Mutating a minibinder against an archaeal phosphoesterase

The starting design is an 86-residue minibinder that lays two helices against its target, a phosphoesterase from Archaea. Every structure and outcome described here is computed from a structural model, and none has been verified by measurement.

The target sequence is: MVYLIGLIADSHDNLEAIGRAVDYLNRESVDLVIHAGDLISPFTAPEFGKLEMKFEAIFGNNDGERDGLRKAYSHLTELSDFKSLRFDDLRIAVIHGHEPEILECVVGSGRYDLVVTGHTHKRKFSDSGTVTVNPGELCGYLSGERTLALLDTDSMKCEFVSL

The starting binder sequence is: RYEGMFDWFEQSFDYYLDNGKPESFYIAMLSFNDNFAYLGISLTDEQFDRVLRHHDRFRREFPDYEEEADELEELIEELRRSQRRR

Co-folded model of the target and the binder:
């Protein structure tokens, strides 16, 4: 069976962009959504709460109000600085990437099939034996494009989507 | 539902300026303007004055961001103008 994973990052309180992403991901019937950090405020939780599938998220470097975020997201996902997940036998790491030496270690570890990252606000796909994806910025403020990525778990290819 | 959002943004502005994060401040100001326009939440003149004081601090403390500061000032004024027409 083909599974789709929705990848987002760097939403930076852009409530309109979050709403558009949620609508899109629900219409595409993705099987899992991963947010690689920089949420930022607790006010974003109700919009992500409209997602109709499993949601995993981590903190980014600008997610400073940790207690407020954990409270607001408590019914959606557990928030942490790093996630190691299993989905359809895929081993997935989620790491924001603001410490590039740590990101390099995770990618080079041989422990993961997929590494999802953010922080740079720039779309990136690479396959060095481990697939690494940065979906770009959902907020669109630095690049001018509001992006997410769809990963096909059979092919391990992703499509970048502009909203 | 959005009670406290202005105060939350203002705390974010202080945090980013105090910690030498001008790019994060710029993004926060963009999201501030987008959200208050998108949600149609009215701000008082005093709240606009407070936002402009944070912006003045940004321009003064981070002169390498002059182009961003010019952009932000125009966006704040447009938000203020658009509010008056409602």
């Amino acid at each position: 069976m083909v599974y789709l994973i929705g990848l987002i990052a760097d939403s930076h309180d852009n409530l309109e962009a979050i709403g558009r992403a949620v609508d899109y991901l629900n219409r595409e019937s993705v099987d899992l959504v991963i947010h690689a950090g920089d949420l930022i405020s607790p006010f974003t939780a109700p919009e992500f709460g409209k997602l109709e599938m499993k949601f995993e998220a981590i903190f980014g470097n600008n997610d400073g109000e940790r207690d407020g975020l954990r409270k607001a997201y408590s019914h959606l996902t557990e928030l942490s600085d790093f996630k190691s997940l299993r989905f359809d036998d895929l081993r997935i790491a989620v790491i924001h990437g603001h410490e590039p030496e740590i990101l390099e270690c995770v990618v080079g570890s041989g422990r993961y099939d997929l590494v999802v990252t953010g922080h740079t606000h720039k779309r990136k796909f690479s396959d060095s034996g481990t697939v690494t994806v940065n979906p770009g910025e959902l907020c669109g403020y630095l690049s001018g494009e509001r992006t997410l990525a769809l990963l096909d778990t059979d092919s391990m290819k992703c499509e970048f989507v502009s909203l | 539902r959005y009670e406290g959002m202005f105060d939350w943004f203002e705390q974010s502005f202080d945090y980013y300026l105090d910690n030498g994060k001008p790019e994060s401040f710029y993004i926060a100001m963009l999201s501030f303007n987008d959200n208050f326009a998108y949600l149609g939440i009215s701000l008082t003149d005093e709240q606009f004055d407070r936002v402009l004081r944070h912006h003045d601090r940004f321009r003064r403390e981070f002169p390498d961001y002059e182009e961003e500061a010019d952009e932000l000032e125009e966006l704040i004024e447009e938000l203020r103008r658009s509010q008056r027409r409602r």

On the binder's first helix, M5 rests against target F43, W8 covers target I40, S41, P42 and F43, and Y16 meets target N62. On the second helix, S24 hydrogen bonds to target N62, while E23, Y26, I27, L30, S31 and D34 line the target loop carrying Y141 and L142. I27 also touches target H12, and S31 touches target D13. Further along, N35 hydrogen bonds to the backbone of target D13 and L15, and Y38 lies against target E16. Throughout, residues belong to the binder unless labelled as the target's.

We begin with G4L, at a first-helix glycine that only grazes target F43. In the model, G4L appears beneficial to binding, and this mutant becomes the running best. The leucine makes no lasting contact with the target, but Y2 now reaches target L15 and F9 reaches target D13 and F43, while W8 leaves target S41. Leucine favors a helix much more than glycine does, so the gain may come indirectly from a steadier first helix.

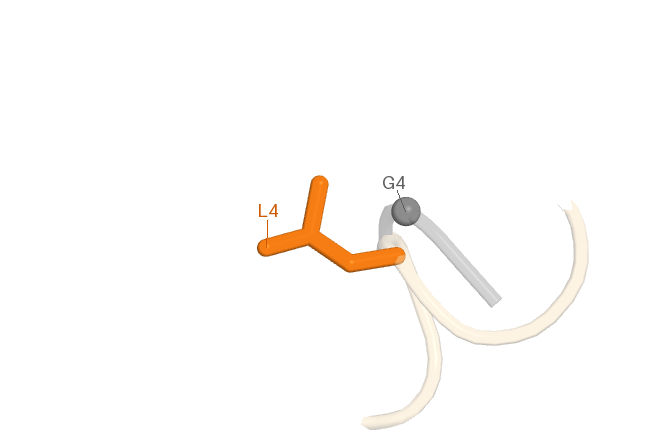
G4L, with no target residue near enough to draw; close-ups show the old side chain in gray, the new one in orange and any target residues in blue. Here and below, any dashes link polar atoms that lie close in one sampled model; only those that persist from model to model count as bonds in the text.

Q11E replaces a first-helix glutamine that hydrogen bonds to target E65. Carrying Q11E, the binder is predicted to bind like the running best, so Q11 stays. The glutamate puts a negative charge beside another. That would ordinarily be unfavorable, which suggests that this contact bears little weight.

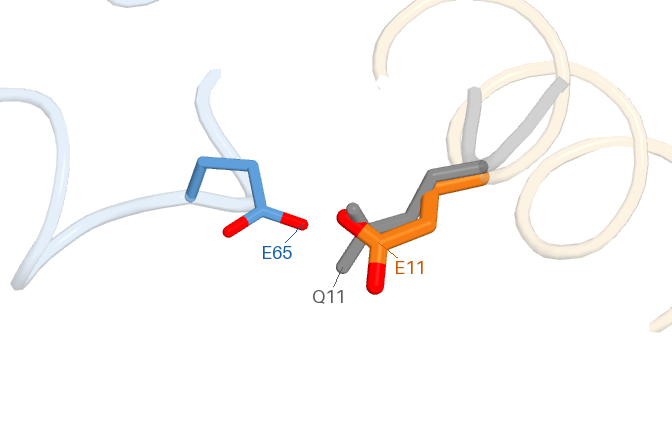
Q11E beside target E65.

F9Y adds a hydroxyl to the first-helix ring that touches target D13 and F43. By prediction, the F9Y variant probably binds as strongly, and F9 is retained. Tyrosine keeps target F43 but loses target D13. Elsewhere, Y2, S31 and Y38 gain contacts as Y16 and K21 lose some with target N62 and N61, and these shifts may cancel.

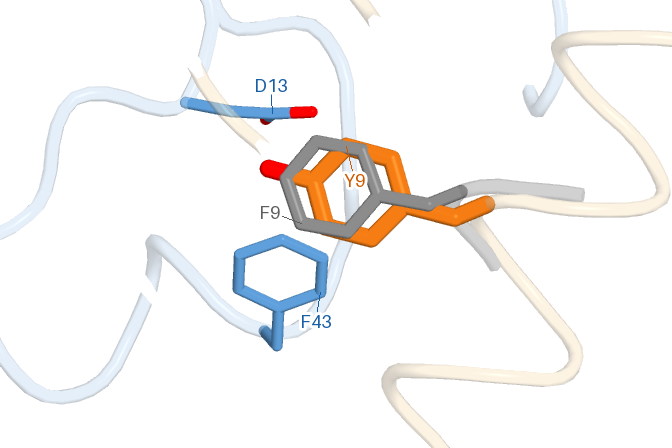
F9Y with target D13 and F43.

M5F puts an aromatic ring where a first-helix methionine leans on target F43. The M5F form is predicted to grip the target far less tightly and is set aside. The ring touches target L15 as well as F43, while Y2 loses its hold on target L15. A flexible methionine may fit where a rigid ring crowds its neighbors, though the contacts alone do not explain so large a drop.

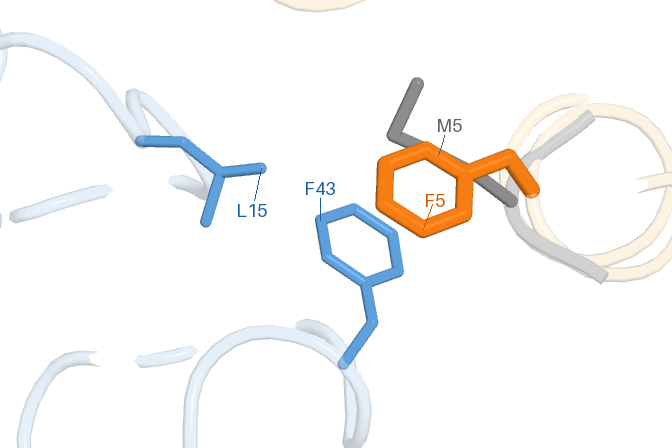
M5F with target L15 and F43.

Y16R changes a first-helix tyrosine that lies against target N62 and hydrogen bonds to its backbone. The Y16R variant is expected to bind less avidly than the running best and is not kept. Arginine preserves the hydrogen bond but not the packing. K21 also loses its bonds to target N61 and N62, and E23 leaves target L142, although S31 and Y38 gain contacts. The ring's flat face seems to suit this loop better than a long, charged chain.

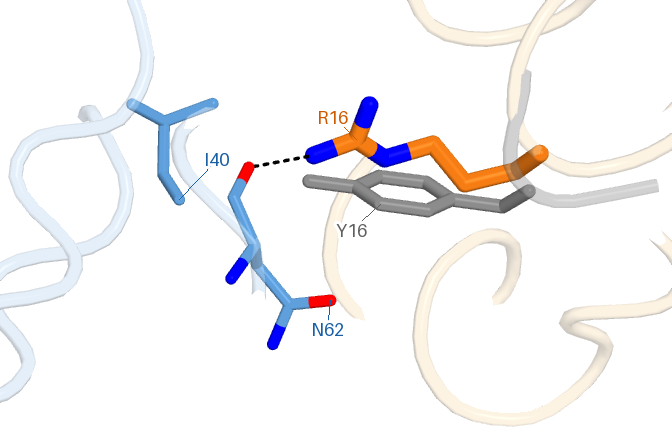
Y16R with target I40 and N62.

N35Y alters the second-helix asparagine that touches target L15 and hydrogen bonds to the backbone of target D13 and L15. N35Y appears highly detrimental to predicted binding, so N35 stays. Tyrosine still touches target L15, but the hydrogen bonds disappear and the binder shifts. S31 loses its own backbone bonds, and Y2 parts from target L15. A short amide can both donate and accept hydrogen bonds close to a backbone, where a bulky ring probably cannot fit.

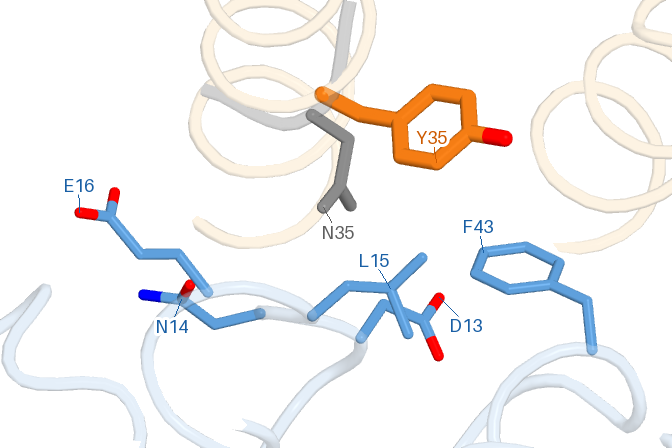
N35Y among target D13, N14, L15, E16 and F43.

Y38F removes the hydroxyl from the second-helix tyrosine resting on target E16. Carrying Y38F, the binder is modelled to bind like the running best, which remains unchanged. Phenylalanine makes the same contact, so the hydroxyl seems dispensable.

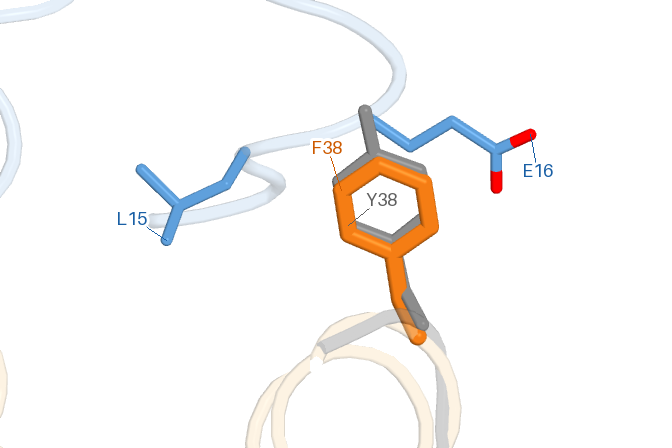
Y38F with target L15 and E16.

N35R returns to the asparagine bonded to the backbone of target D13 and L15. According to the model, the N35R variant probably binds far less strongly, and it is dropped. The binder cannot be placed reliably on the target, so there are no new contacts to read. Arginine donates hydrogen bonds readily but, like tyrosine, is presumably too large here.

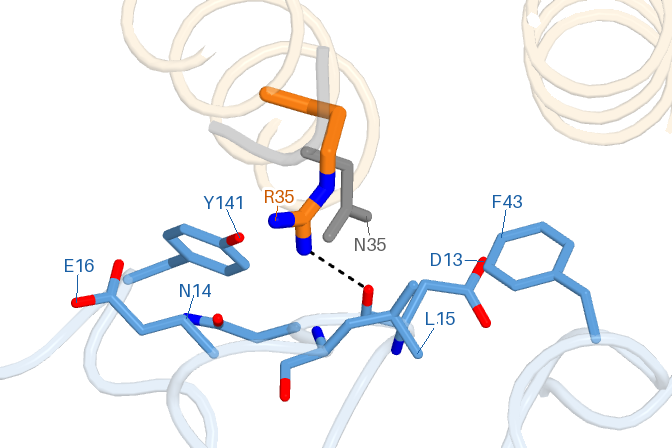
N35R among target D13, N14, L15, E16, F43 and Y141.

W8I shrinks the first-helix tryptophan that spans target P42, F43 and E65. The W8I form is computed to grip the target just as tightly, and W8 stays. Isoleucine touches only target F43, which suggests that much of tryptophan's broad footprint adds little.

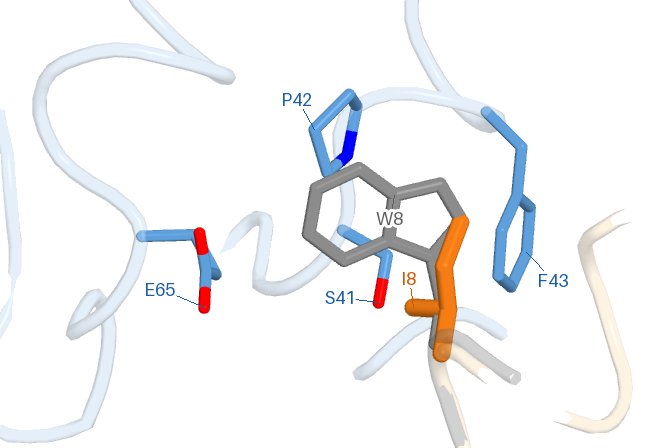
W8I with target S41, P42, F43 and E65.

S31F enlarges a second-helix serine that touches target Y141 and hydrogen bonds to the backbone of target H12 and D13. The S31F variant is expected to bind far less avidly than the running best and is discarded. No trustworthy arrangement of the complex emerges. Serine sits close between two target loops, which likely leave no room for a ring.

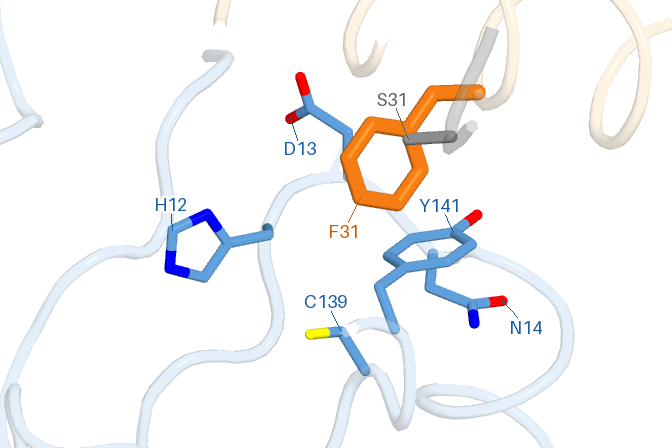
S31F among target H12, D13, N14, C139 and Y141.

Y2F changes a loop tyrosine near the binder's amino terminus that contacts target L15. Y2F appears inconsequential for predicted binding, so Y2 remains. Phenylalanine meets the same leucine, and the ring alone seems sufficient for this hydrophobic contact.

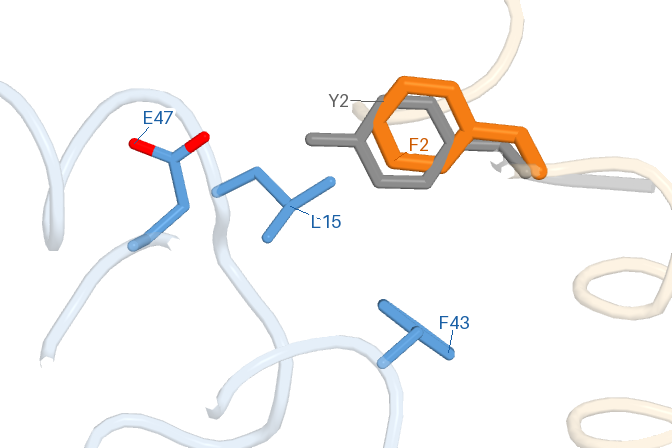
Y2F with target L15, F43 and E47.

Y16F takes the hydroxyl off the tyrosine that rests on target N62 and bonds to its backbone. Carrying Y16F, the binder is predicted to bind better than the running best and replaces it, now with both G4L and Y16F. The ring stays against target N62 without the hydrogen bond. R1 gains target P46 and Y15 gains target G64, while E23 loses target L142. Recall that arginine kept the bond, lost the packing and fared worse. Together, the two mutants suggest that ring packing is what counts here.

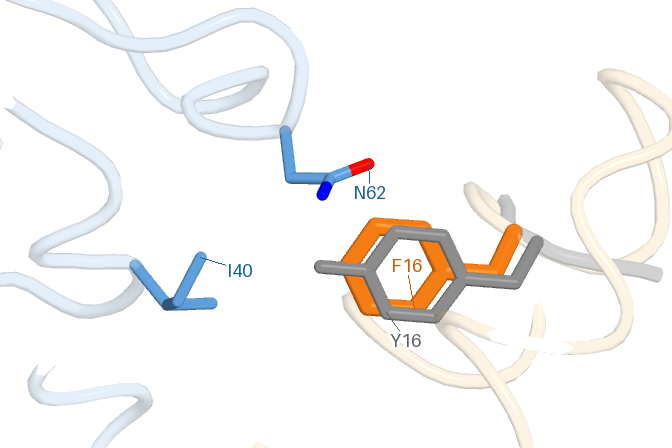
Y16F with target I40 and N62.

W8D puts a small acid in place of the tryptophan covering target P42, F43 and E65. In the model, the W8D variant probably binds as strongly, and it is not carried forward. Aspartate touches target S41 and F43 and hydrogen bonds to the latter's backbone. Q11 bonds to target E65, and R1 leaves target P46. Polar contacts may offset lost packing, or the position may simply be permissive, as isoleucine suggested.

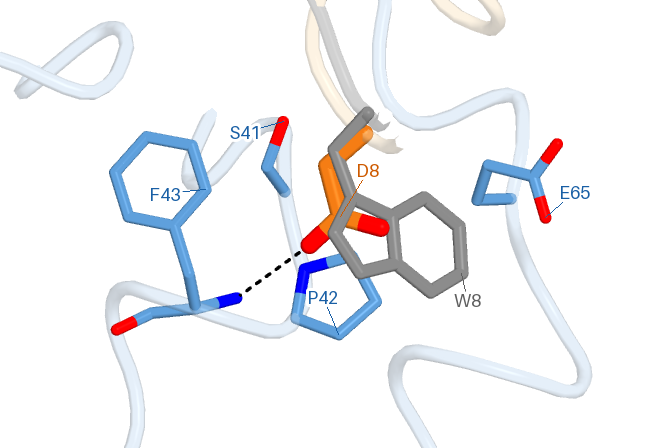
W8D with target S41, P42, F43 and E65.

The next mutant combines Q11K, Y15R and S31A. On the first helix, Q11 only brushes target E65 and Y15 rests on target G64. On the second, S31 touches target Y141 and bonds to the backbone of target H12 and D13. This form is predicted to grip the target more tightly, and all three mutations enter the running best. K11 lies against target E65, while R15 contacts target G64 and E65 and forms a salt bridge with the glutamate. A31 gives up serine's hydrogen bonds and nestles against target D13 and Y141. E23 regains target L142, and R1 loses target P46. Positive charges plausibly suit the acid, and alanine is small and favors helices, but no single mutation can be given the credit.

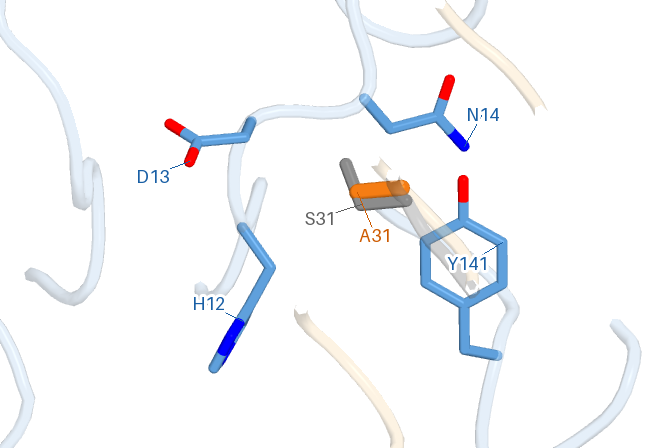
S31A with target H12, D13, N14 and Y141.

Another combination brings W8E, R15Y and Y38N. Beforehand, W8 covers target P42, F43 and E65, R15 touches target G64 and pairs with target E65, and Y38 lies on target E16. This variant is expected to bind about as well as the running best, so none of its mutations is kept. E8 holds target P42 and F43 but sits near the like charge of target E65. Y15 touches only target G64, and N38 hydrogen bonds to target E16. K11 takes over the salt bridge, F16 gains target I40 and Y26 gains target L142, which may make up for the losses.

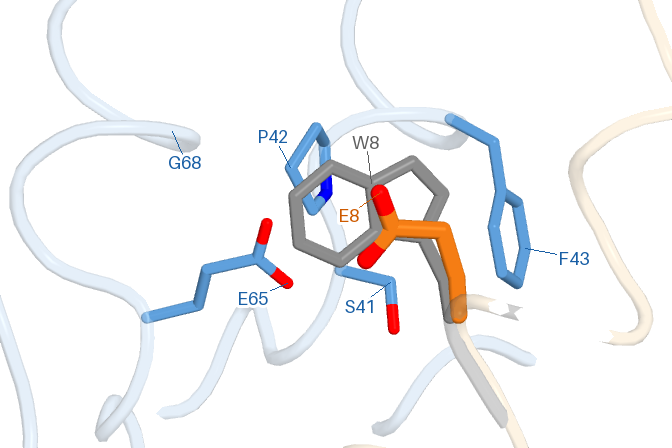
W8E with target S41, P42, F43, E65 and G68.

W8H substitutes a smaller, polar ring for the tryptophan over target P42, F43 and E65. W8H appears to make no difference to predicted binding, and W8 is retained. Histidine keeps those contacts, adds target S41 and hydrogen bonds to target E65. The salt bridge again passes from R15 to K11, while R1 and Y26 pick up contacts. Either basic residue seems able to partner the glutamate.

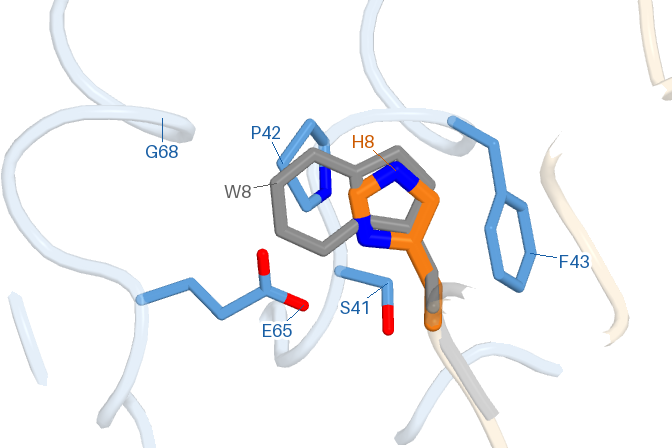
W8H with target S41, P42, F43, E65 and G68.

The best design overall carries G4L, Q11K, Y15R, Y16F and S31A. It is predicted to bind far better than the starting design, and its interface is modelled with confidence.

Its sequence is: RYELMFDWFEKSFDRFLDNGKPESFYIAMLAFNDNFAYLGISLTDEQFDRVLRHHDRFRREFPDYEEEADELEELIEELRRSQRRR

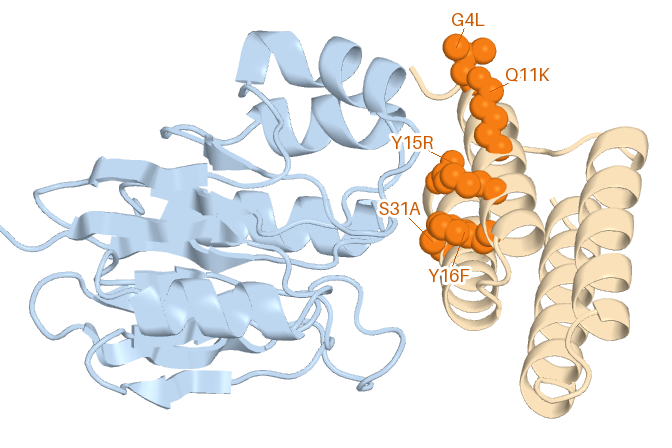
The whole final complex, with the target pale blue, the binder pale orange and the side chains that differ from the start as orange spheres.

For this target, the predictions favor a second helix that fits closely against the backbone from target H12 to L15. That calls for asparagine at binder position 35 and a small residue, alanine or serine, at 31. I27, L30 and D34 cover target Y141, and K21 and S24 bond to target N62, though none of these was varied. On the first helix, the predictions favor methionine at 5 against target F43, phenylalanine at 16 against target N62, and leucine over glycine at 4. Basic residues at 11 and 15 suit target E65 in the model, but their benefit was seen only together with S31A.

Binder position 8 accepts very different side chains, and positions 2, 9 and 38 take either phenylalanine or tyrosine. What the predictions advise against is bulk at 31 or 35, phenylalanine at 5, and trading the ring at 16 for arginine.